Researcher: The target is an XRE-family helix-turn-helix transcriptional regulator from Rhodocyclus.

Target sequence: MSSVHDRFPRLVRQLRKARGWSQEQLAEQADLNRSYVGEIERGTAAPSLQTAEKLAQALDLQLSALLAQCERSAQGAAAAHARRGVFDGYSLLSRAESKE

Starting antibody Fv, numbered sequentially along each chain: VH: EVQLVESGGGLVQPGGSLRLSCAASGFTSGFTGFHWVRQAPGKGLEWVAAIGTVTGRTYYADSVKGRFTISADTSKNTAYLQMNSLRAEDTAVYYCSRSPFGVGFPVWGQGTLVTVSS VL: DIQMTQSPSSLSASVGDRVTITCRASQDISDFLAWYQQKPGKAPKLLIYSADSLQSGVPSRFSGSRSGTDFTLTISSLQPEDFATYYCQQNLAFPATFGQGTKVEIK

Predicted starting complex, target first:
């Protein structure tokens, strides 16, 4: 998951800041330790799937949507578009969420 | 079949109140947000309010803060927009949409007209 | 608030023309940009989400792209049913602001 691993920290920070939240507010909403949220946003800790889901829920996003943003940015628009029928249908995120 | 049905629009005098409803049906789990978007006659789209149904957090456009309150009853798959202290500039078709935050709005209702006039 | 500056405000085109509409965000919004089509008396219809992802059921003549804070909707070959008003929307931050719209008219 190198593309997700590289992009997830920045995207979480961007989404948190866009809501005007401190790291403490995000941590509180996600039921996570504040310093752990800080480590995740700095890229010094790799979150589990469960932790990523807690963060997505706190931001009122589906985890699948959050991870798709990470995957798409890392792969470039042309590559992601070329694979939209196959890749998006088989992405770990889409399968894991099942589009509930 | 996925549906959103807005209701509660009508004619009201300035300073009056209305409550809009947005009844959702046919949605599976994972749709974690409701949004209200309005469009004044002959004008563009204006996002008004949103509620995240997981967090219960609400968000408002500055033009409606303090006057409008969005809420949701997740057991009924219904969102509400309580509109108080209505002004002429609130005259619009009010659309409801349901989508998680951060993605586009793939499902819209038909809209309900609110007219604020003396 | 993030301002979305959409251009042009209107354009006239013929069936078969390539149409390009642009939208500029006042700050970085990553790929949190959607495009909508709206016909008179109807609710908006989602065309593109995440800047360049085509919504299910939308014809492939529609495409989106991003360069920094500049976003583009392209209709590769305009069809009679494409005469409508188009809006961009950022959905990174609240309020989730729309552009002012672009009316595409028949020439």

Modeller: All structures and binding changes here are a computational model's predictions, not observations.

Researcher: Would you expect heavy-chain V54→E + light-chain S30→R + light-chain L92→I to destabilise the complex?

Modeller: Yes, it is likely greatly destabilised, with no reliable pose. V54 lay against target Q57 and hydrogen-bonded through its backbone to D60, so glutamate may bring like charges together. Light-chain L92 also covered target Q14, L15 and A18, and I cannot separate the changes.

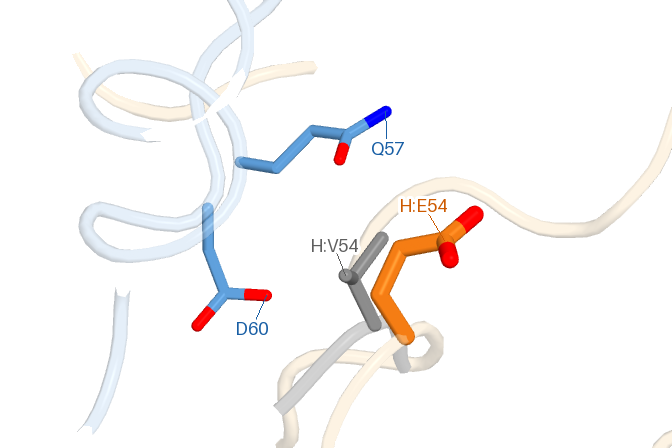
Heavy-chain V54→E on the earlier pose near target Q57 and D60, with the old side chain gray, the new orange and the target blue. Each close-up shows one of several predicted models, with close polar atoms joined by dashes; only those that persist from model to model count as bonds in the text.

Researcher: Is binding worse or better with heavy-chain T28→K + heavy-chain G30→S + light-chain F32→V?

Modeller: Predicted worse. F32 covered target L11, L15 and Q69, whereas the smaller valine only grazes Q69, plausibly costing hydrophobic burial. Heavy-chain position 30 also loses its backbone hydrogen bond to target Q62, while position 28 stays out of contact.

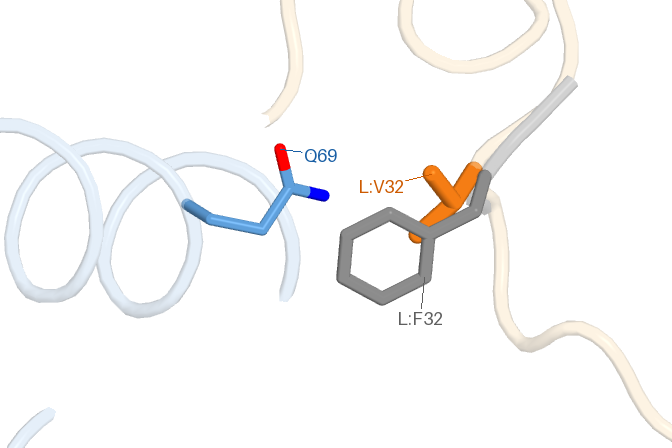
Light-chain F32→V beside target Q69.

Researcher: Does heavy-chain F101→Y hurt or help binding?

Modeller: It is predicted to hurt, and the pose becomes uncertain. F101 rested on target D60, their backbones hydrogen-bonded. Tyrosine adds only a hydroxyl, which may be hard to accommodate near the target's leucines.

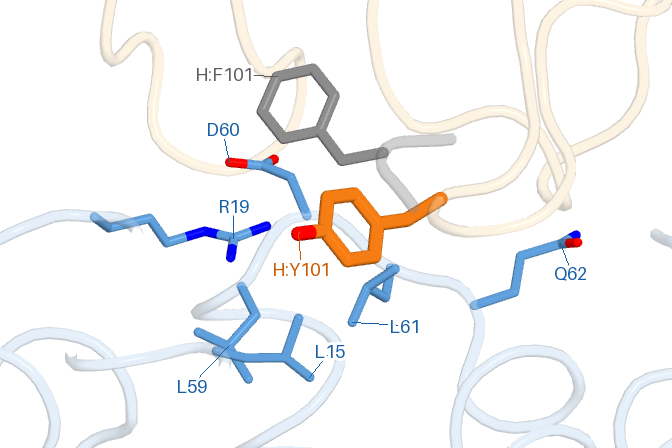
Heavy-chain F101→Y on the earlier pose, near target L15, D60 and L61.

Researcher: Would heavy-chain S29→Y destabilise the complex?

Modeller: No, stability likely stays about the same. Serine made no lasting contact, and tyrosine just brushes target S64. Heavy-chain R57 and Y59 gain polar bonds to target D60 while heavy-chain V54 loses one, perhaps an even trade. The starting design remains the current lead.

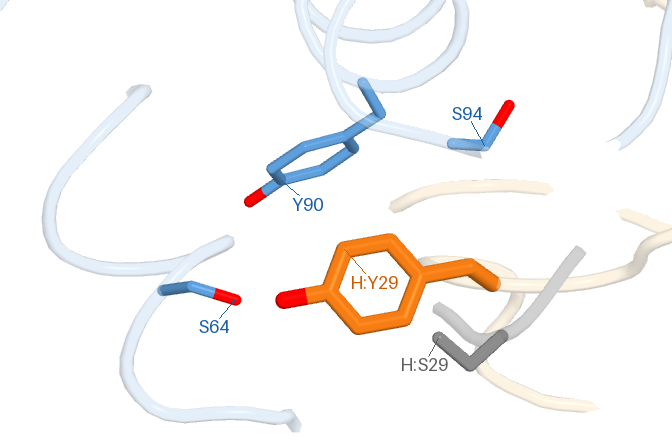
Heavy-chain S29→Y with target S64, Y90 and S94.

Researcher: Is binding worse or better with heavy-chain T32→I?

Modeller: Worse, by prediction. Threonine hydrogen-bonded to the backbone of target D60. Isoleucine has no hydroxyl and finds no replacement contact, and light-chain A93 slips off target A18.

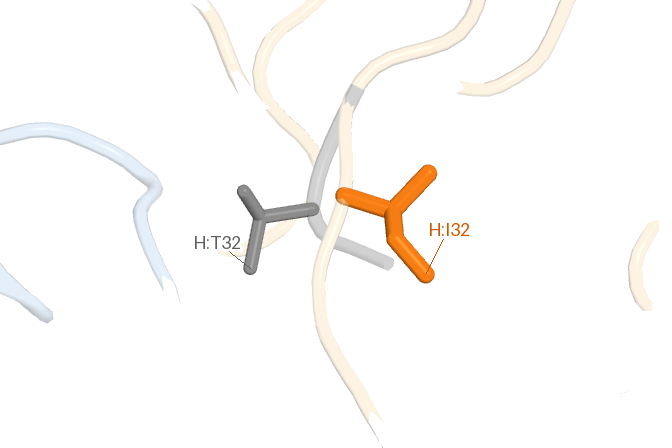
Heavy-chain T32→I, with no target residue close enough to draw.

Researcher: Does heavy-chain Y59→F hurt or help?

Modeller: It is expected to hurt. Tyrosine only skimmed target R19 and W21. Phenylalanine settles against target D60, but heavy-chain T32 and V54 lose their hydrogen bonds to that residue. Removing the hydroxyl seems to disturb the neighbours' fit.

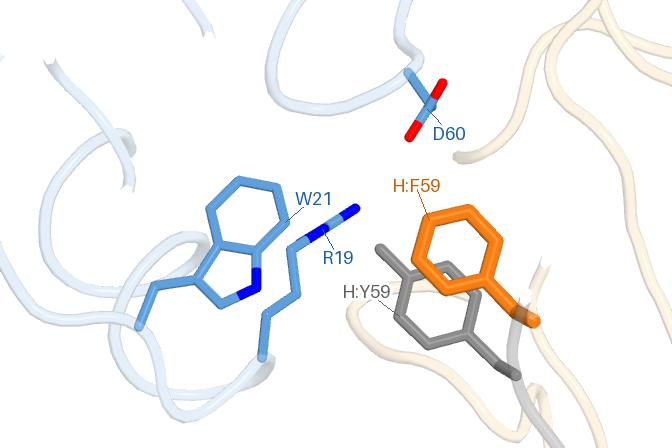
Heavy-chain Y59→F with target R19, W21 and D60.

Researcher: Would you expect heavy-chain T32→D + G102→N to destabilise the complex?

Modeller: No, it is likely stabilised, and this mutant becomes the current lead. Glycine scarcely reached target L61 and Q69, but asparagine hydrogen-bonds to Q69. D32 trades threonine's bond to target D60 for packing against L61, so that bond is evidently dispensable here. Heavy-chain F101 also gains target L15. Either change could contribute.

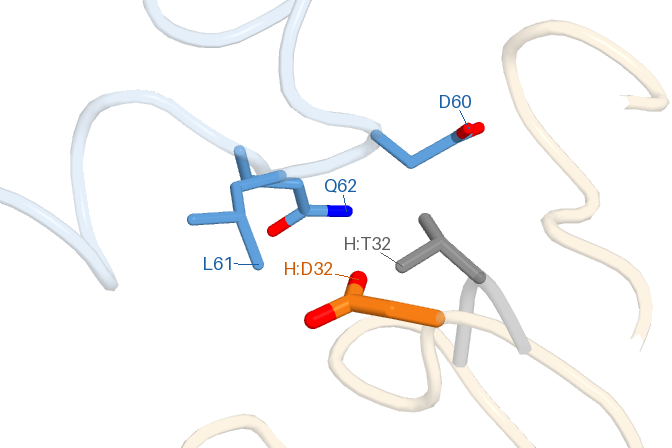
Heavy-chain T32→D with target D60, L61 and Q62.

Researcher: Is binding worse or better with heavy-chain N102→S?

Modeller: Predicted worse. The hydrogen bond to target Q69 disappears, leaving faint contacts with L15, R19 and L61, and heavy-chain F101 leaves target L15. Serine is probably too short to replace the amide, which supports keeping asparagine.

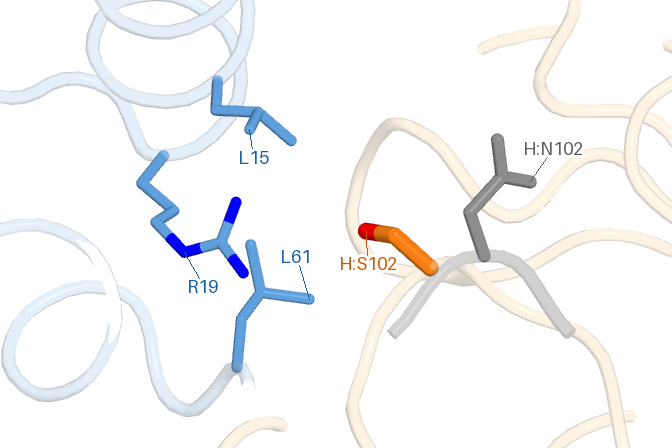
Heavy-chain N102→S with target L15, R19 and L61.

Researcher: Say whether heavy-chain G52→L hurts or helps.

Modeller: It is predicted to hurt badly, leaving no dependable pose. Glycine sat just within reach of target D60. There may be no room for a bulky side chain, or the antibody loop may need glycine's flexibility.

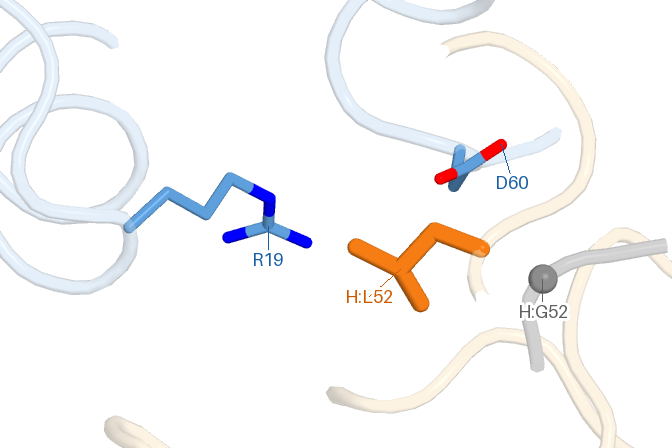
Heavy-chain G52→L with target R19 and D60.

Researcher: Would heavy-chain G30→S + heavy-chain V54→I + light-chain D52→S destabilise the complex?

Modeller: No, it is likely stabilised, and all three carry into the current lead. Isoleucine keeps valine's contacts with target Q57 and D60, including the backbone hydrogen bond, and its extra carbon plausibly provides the new reach to L61. Neither new serine holds the target, though heavy-chain S29 and F31 now engage target Q62. Meanwhile heavy-chain F101 moves from target L15, L61 and A65 to D60. No single change can take the credit.

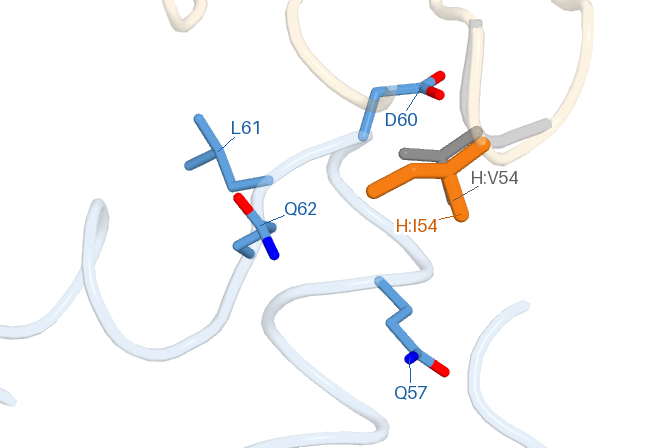
Heavy-chain V54→I with target Q57, D60, L61 and Q62.

Researcher: Is binding worse or better with light-chain A96→W?

Modeller: Predicted better, so tryptophan joins the current lead. Neither residue makes lasting contact with the target, but heavy-chain F101 returns to target L15, L61 and A65. Position 96 typically lies where the antibody chains meet, so the large ring may brace the loop carrying F101.

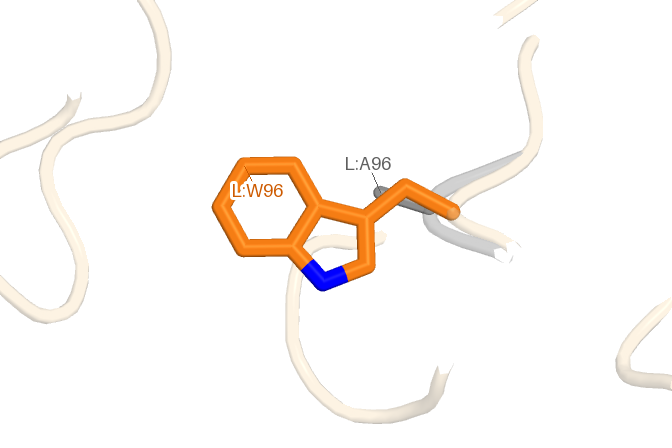
Light-chain A96→W, with no target residue close enough to draw.

Researcher: Does heavy-chain F101→P + light-chain L92→F + light-chain F94→L hurt or help?

Modeller: It is expected to hurt greatly, and no convincing pose emerges. F101 covered target L15, L61, A65, L66 and Q69. Proline could hardly fill that space and would constrain the loop. The light-chain changes may also matter, since L92 rested on target Q14 and A18, and F94 grazed A18 and R19.

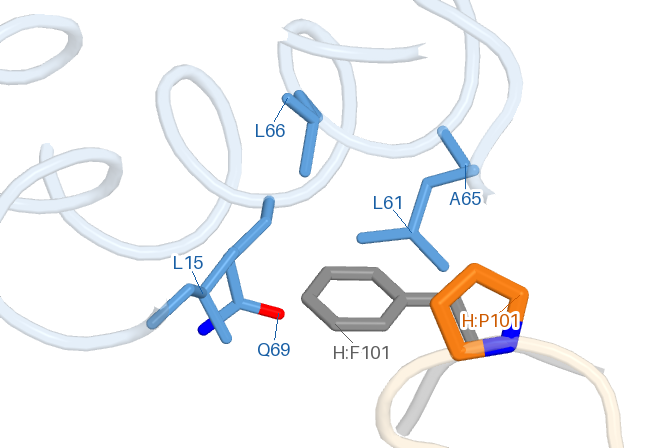
Heavy-chain F101→P on the earlier pose, with target L15, L61, A65, L66 and Q69.

Researcher: Would you expect light-chain S50→I + L92→Y to destabilise the complex?

Modeller: Yes, likely severely, with no trustworthy pose. Isoleucine replaces a small polar residue at the edge of target R72, and tyrosine may crowd target Q14 and A18, where leucine fitted. Either could be responsible.

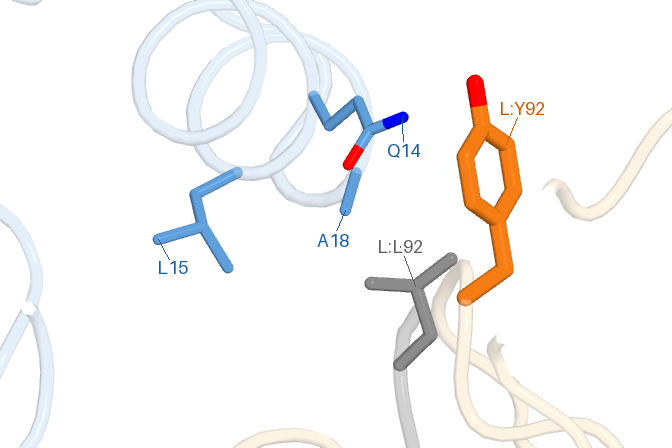
Light-chain L92→Y with target Q14, L15 and A18.

Researcher: Is binding worse or better with heavy-chain F31→I + F101→L + N102→D?

Modeller: Predicted far worse, and the pose is unresolved. The changes remove F31's ring from target Q62 and F101's from the hydrophobic patch. Aspartate also lacks the hydrogen-bond donor that N102 could offer target Q69. Their separate costs are unknown.

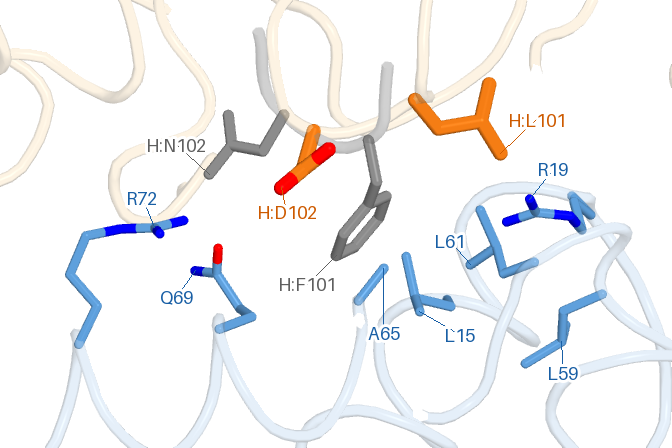
Heavy-chain F101→L + N102→D on the earlier pose, near target L15, L61, A65 and Q69.

Researcher: Say whether light-chain S50→W + A93→L hurts or helps.

Modeller: It is predicted to hurt badly. Where serine grazed target R72, tryptophan lies against A68, Q69 and R72 and hydrogen-bonds to Q69, while light-chain position 93 keeps target A18. But heavy-chain F101 loses target L15, L61 and A65. Added bulk at the rim may displace the central contact.

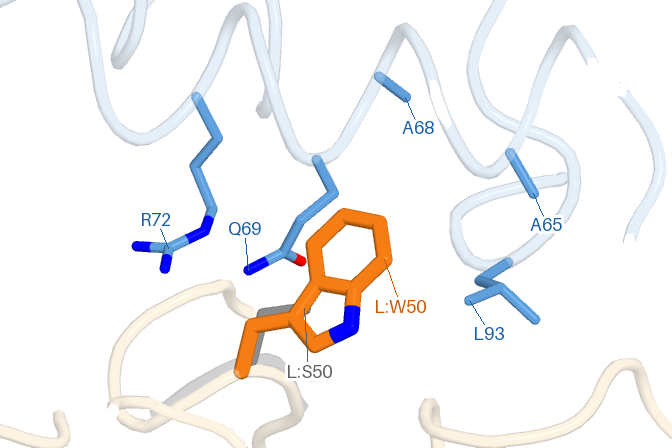
Light-chain S50→W with target A68, Q69 and R72.

Researcher: Would heavy-chain F31→S + heavy-chain I54→K + light-chain D31→T destabilise the complex?

Modeller: Yes, likely by a lot. Light-chain D31 had a hydrogen bond to target Q69 and a salt bridge with R72, and neutral threonine keeps neither. Heavy-chain K54 retains the backbone bond to target D60 but trades Q57 for Q62, which heavy-chain S31 still touches. Losing the charge pair is a plausible cause, though it is not isolated.

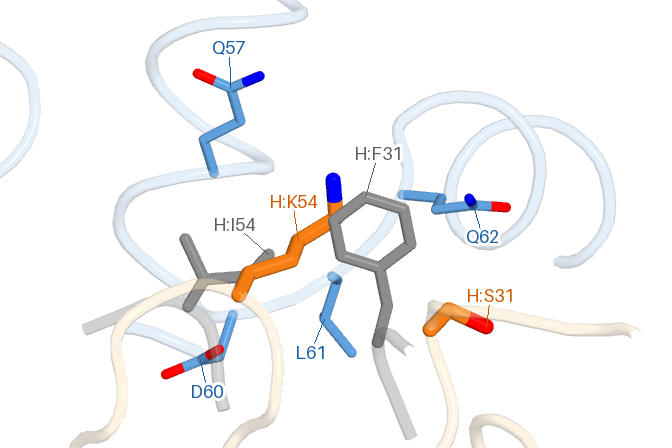
Heavy-chain I54→K + F31→S with target Q57, D60, L61 and Q62.

Researcher: Is binding worse or better with heavy-chain I54→L + light-chain W96→A?

Modeller: Predicted worse. Leucine keeps only target Q57, losing L61 and D60 along with the backbone bond, so the branching position may matter. Heavy-chain F101 again leaves target L15, L61 and A65, consistent with tryptophan supporting it indirectly.

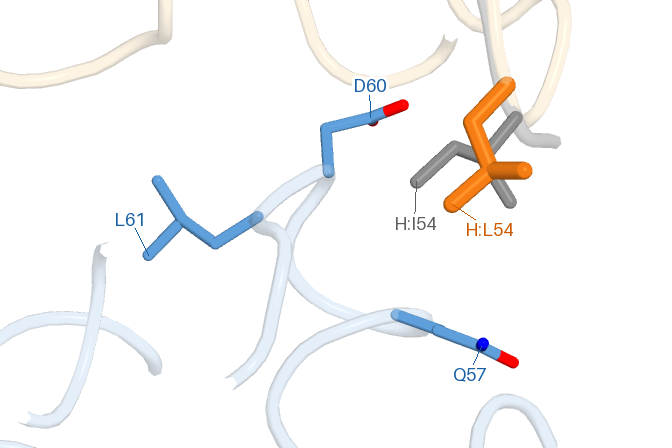
Heavy-chain I54→L with target Q57, D60 and L61.

Researcher: Which design is best overall?

Modeller: The one carrying heavy-chain G30→S + T32→D + V54→I + G102→N and light-chain D52→S + A96→W. It is predicted to bind far better than the start, with a confidently modelled interface.

Final sequence: VH: EVQLVESGGGLVQPGGSLRLSCAASGFTSSFDGFHWVRQAPGKGLEWVAAIGTITGRTYYADSVKGRFTISADTSKNTAYLQMNSLRAEDTAVYYCSRSPFNVGFPVWGQGTLVTVSS VL: DIQMTQSPSSLSASVGDRVTITCRASQDISDFLAWYQQKPGKAPKLLIYSASSLQSGVPSRFSGSRSGTDFTLTISSLQPEDFATYYCQQNLAFPWTFGQGTKVEIK

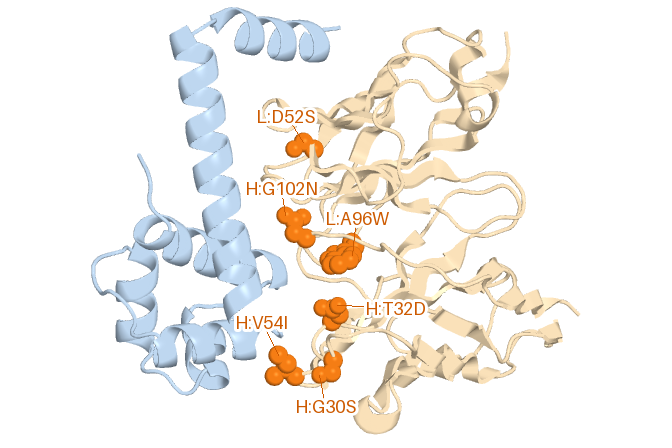
The final complex, with the target pale blue, the antibody pale orange and changed side chains as orange spheres.

Researcher: What does this target want from a binder?

Modeller: The predictions favor phenylalanine at heavy-chain 101 over target L15, L61, A65, L66 and Q69, apparently supported by light-chain tryptophan 96. Around target D60, they favor heavy-chain isoleucine 54 and threonine 55, both hydrogen-bonding through their backbones and threonine through its hydroxyl too, with glycine 52 and tyrosine 59 retained.

Target Q69 suits an amide at heavy-chain 102, and Q69 and R72 together suit an acid at light-chain 31. At the edges, heavy-chain F31 covers target Q62, heavy-chain R57 meets target W21 and Q29, and light-chain L92 and A93 lie against target Q14 and A18.

The predictions disfavor a hydroxyl on heavy-chain F101, bulk at heavy-chain 52, isoleucine at heavy-chain 32 and shortening heavy-chain N102. Charge at heavy-chain 54 and larger residues at light-chain 50, 92 or 93 also look risky, though that evidence comes only from combined changes.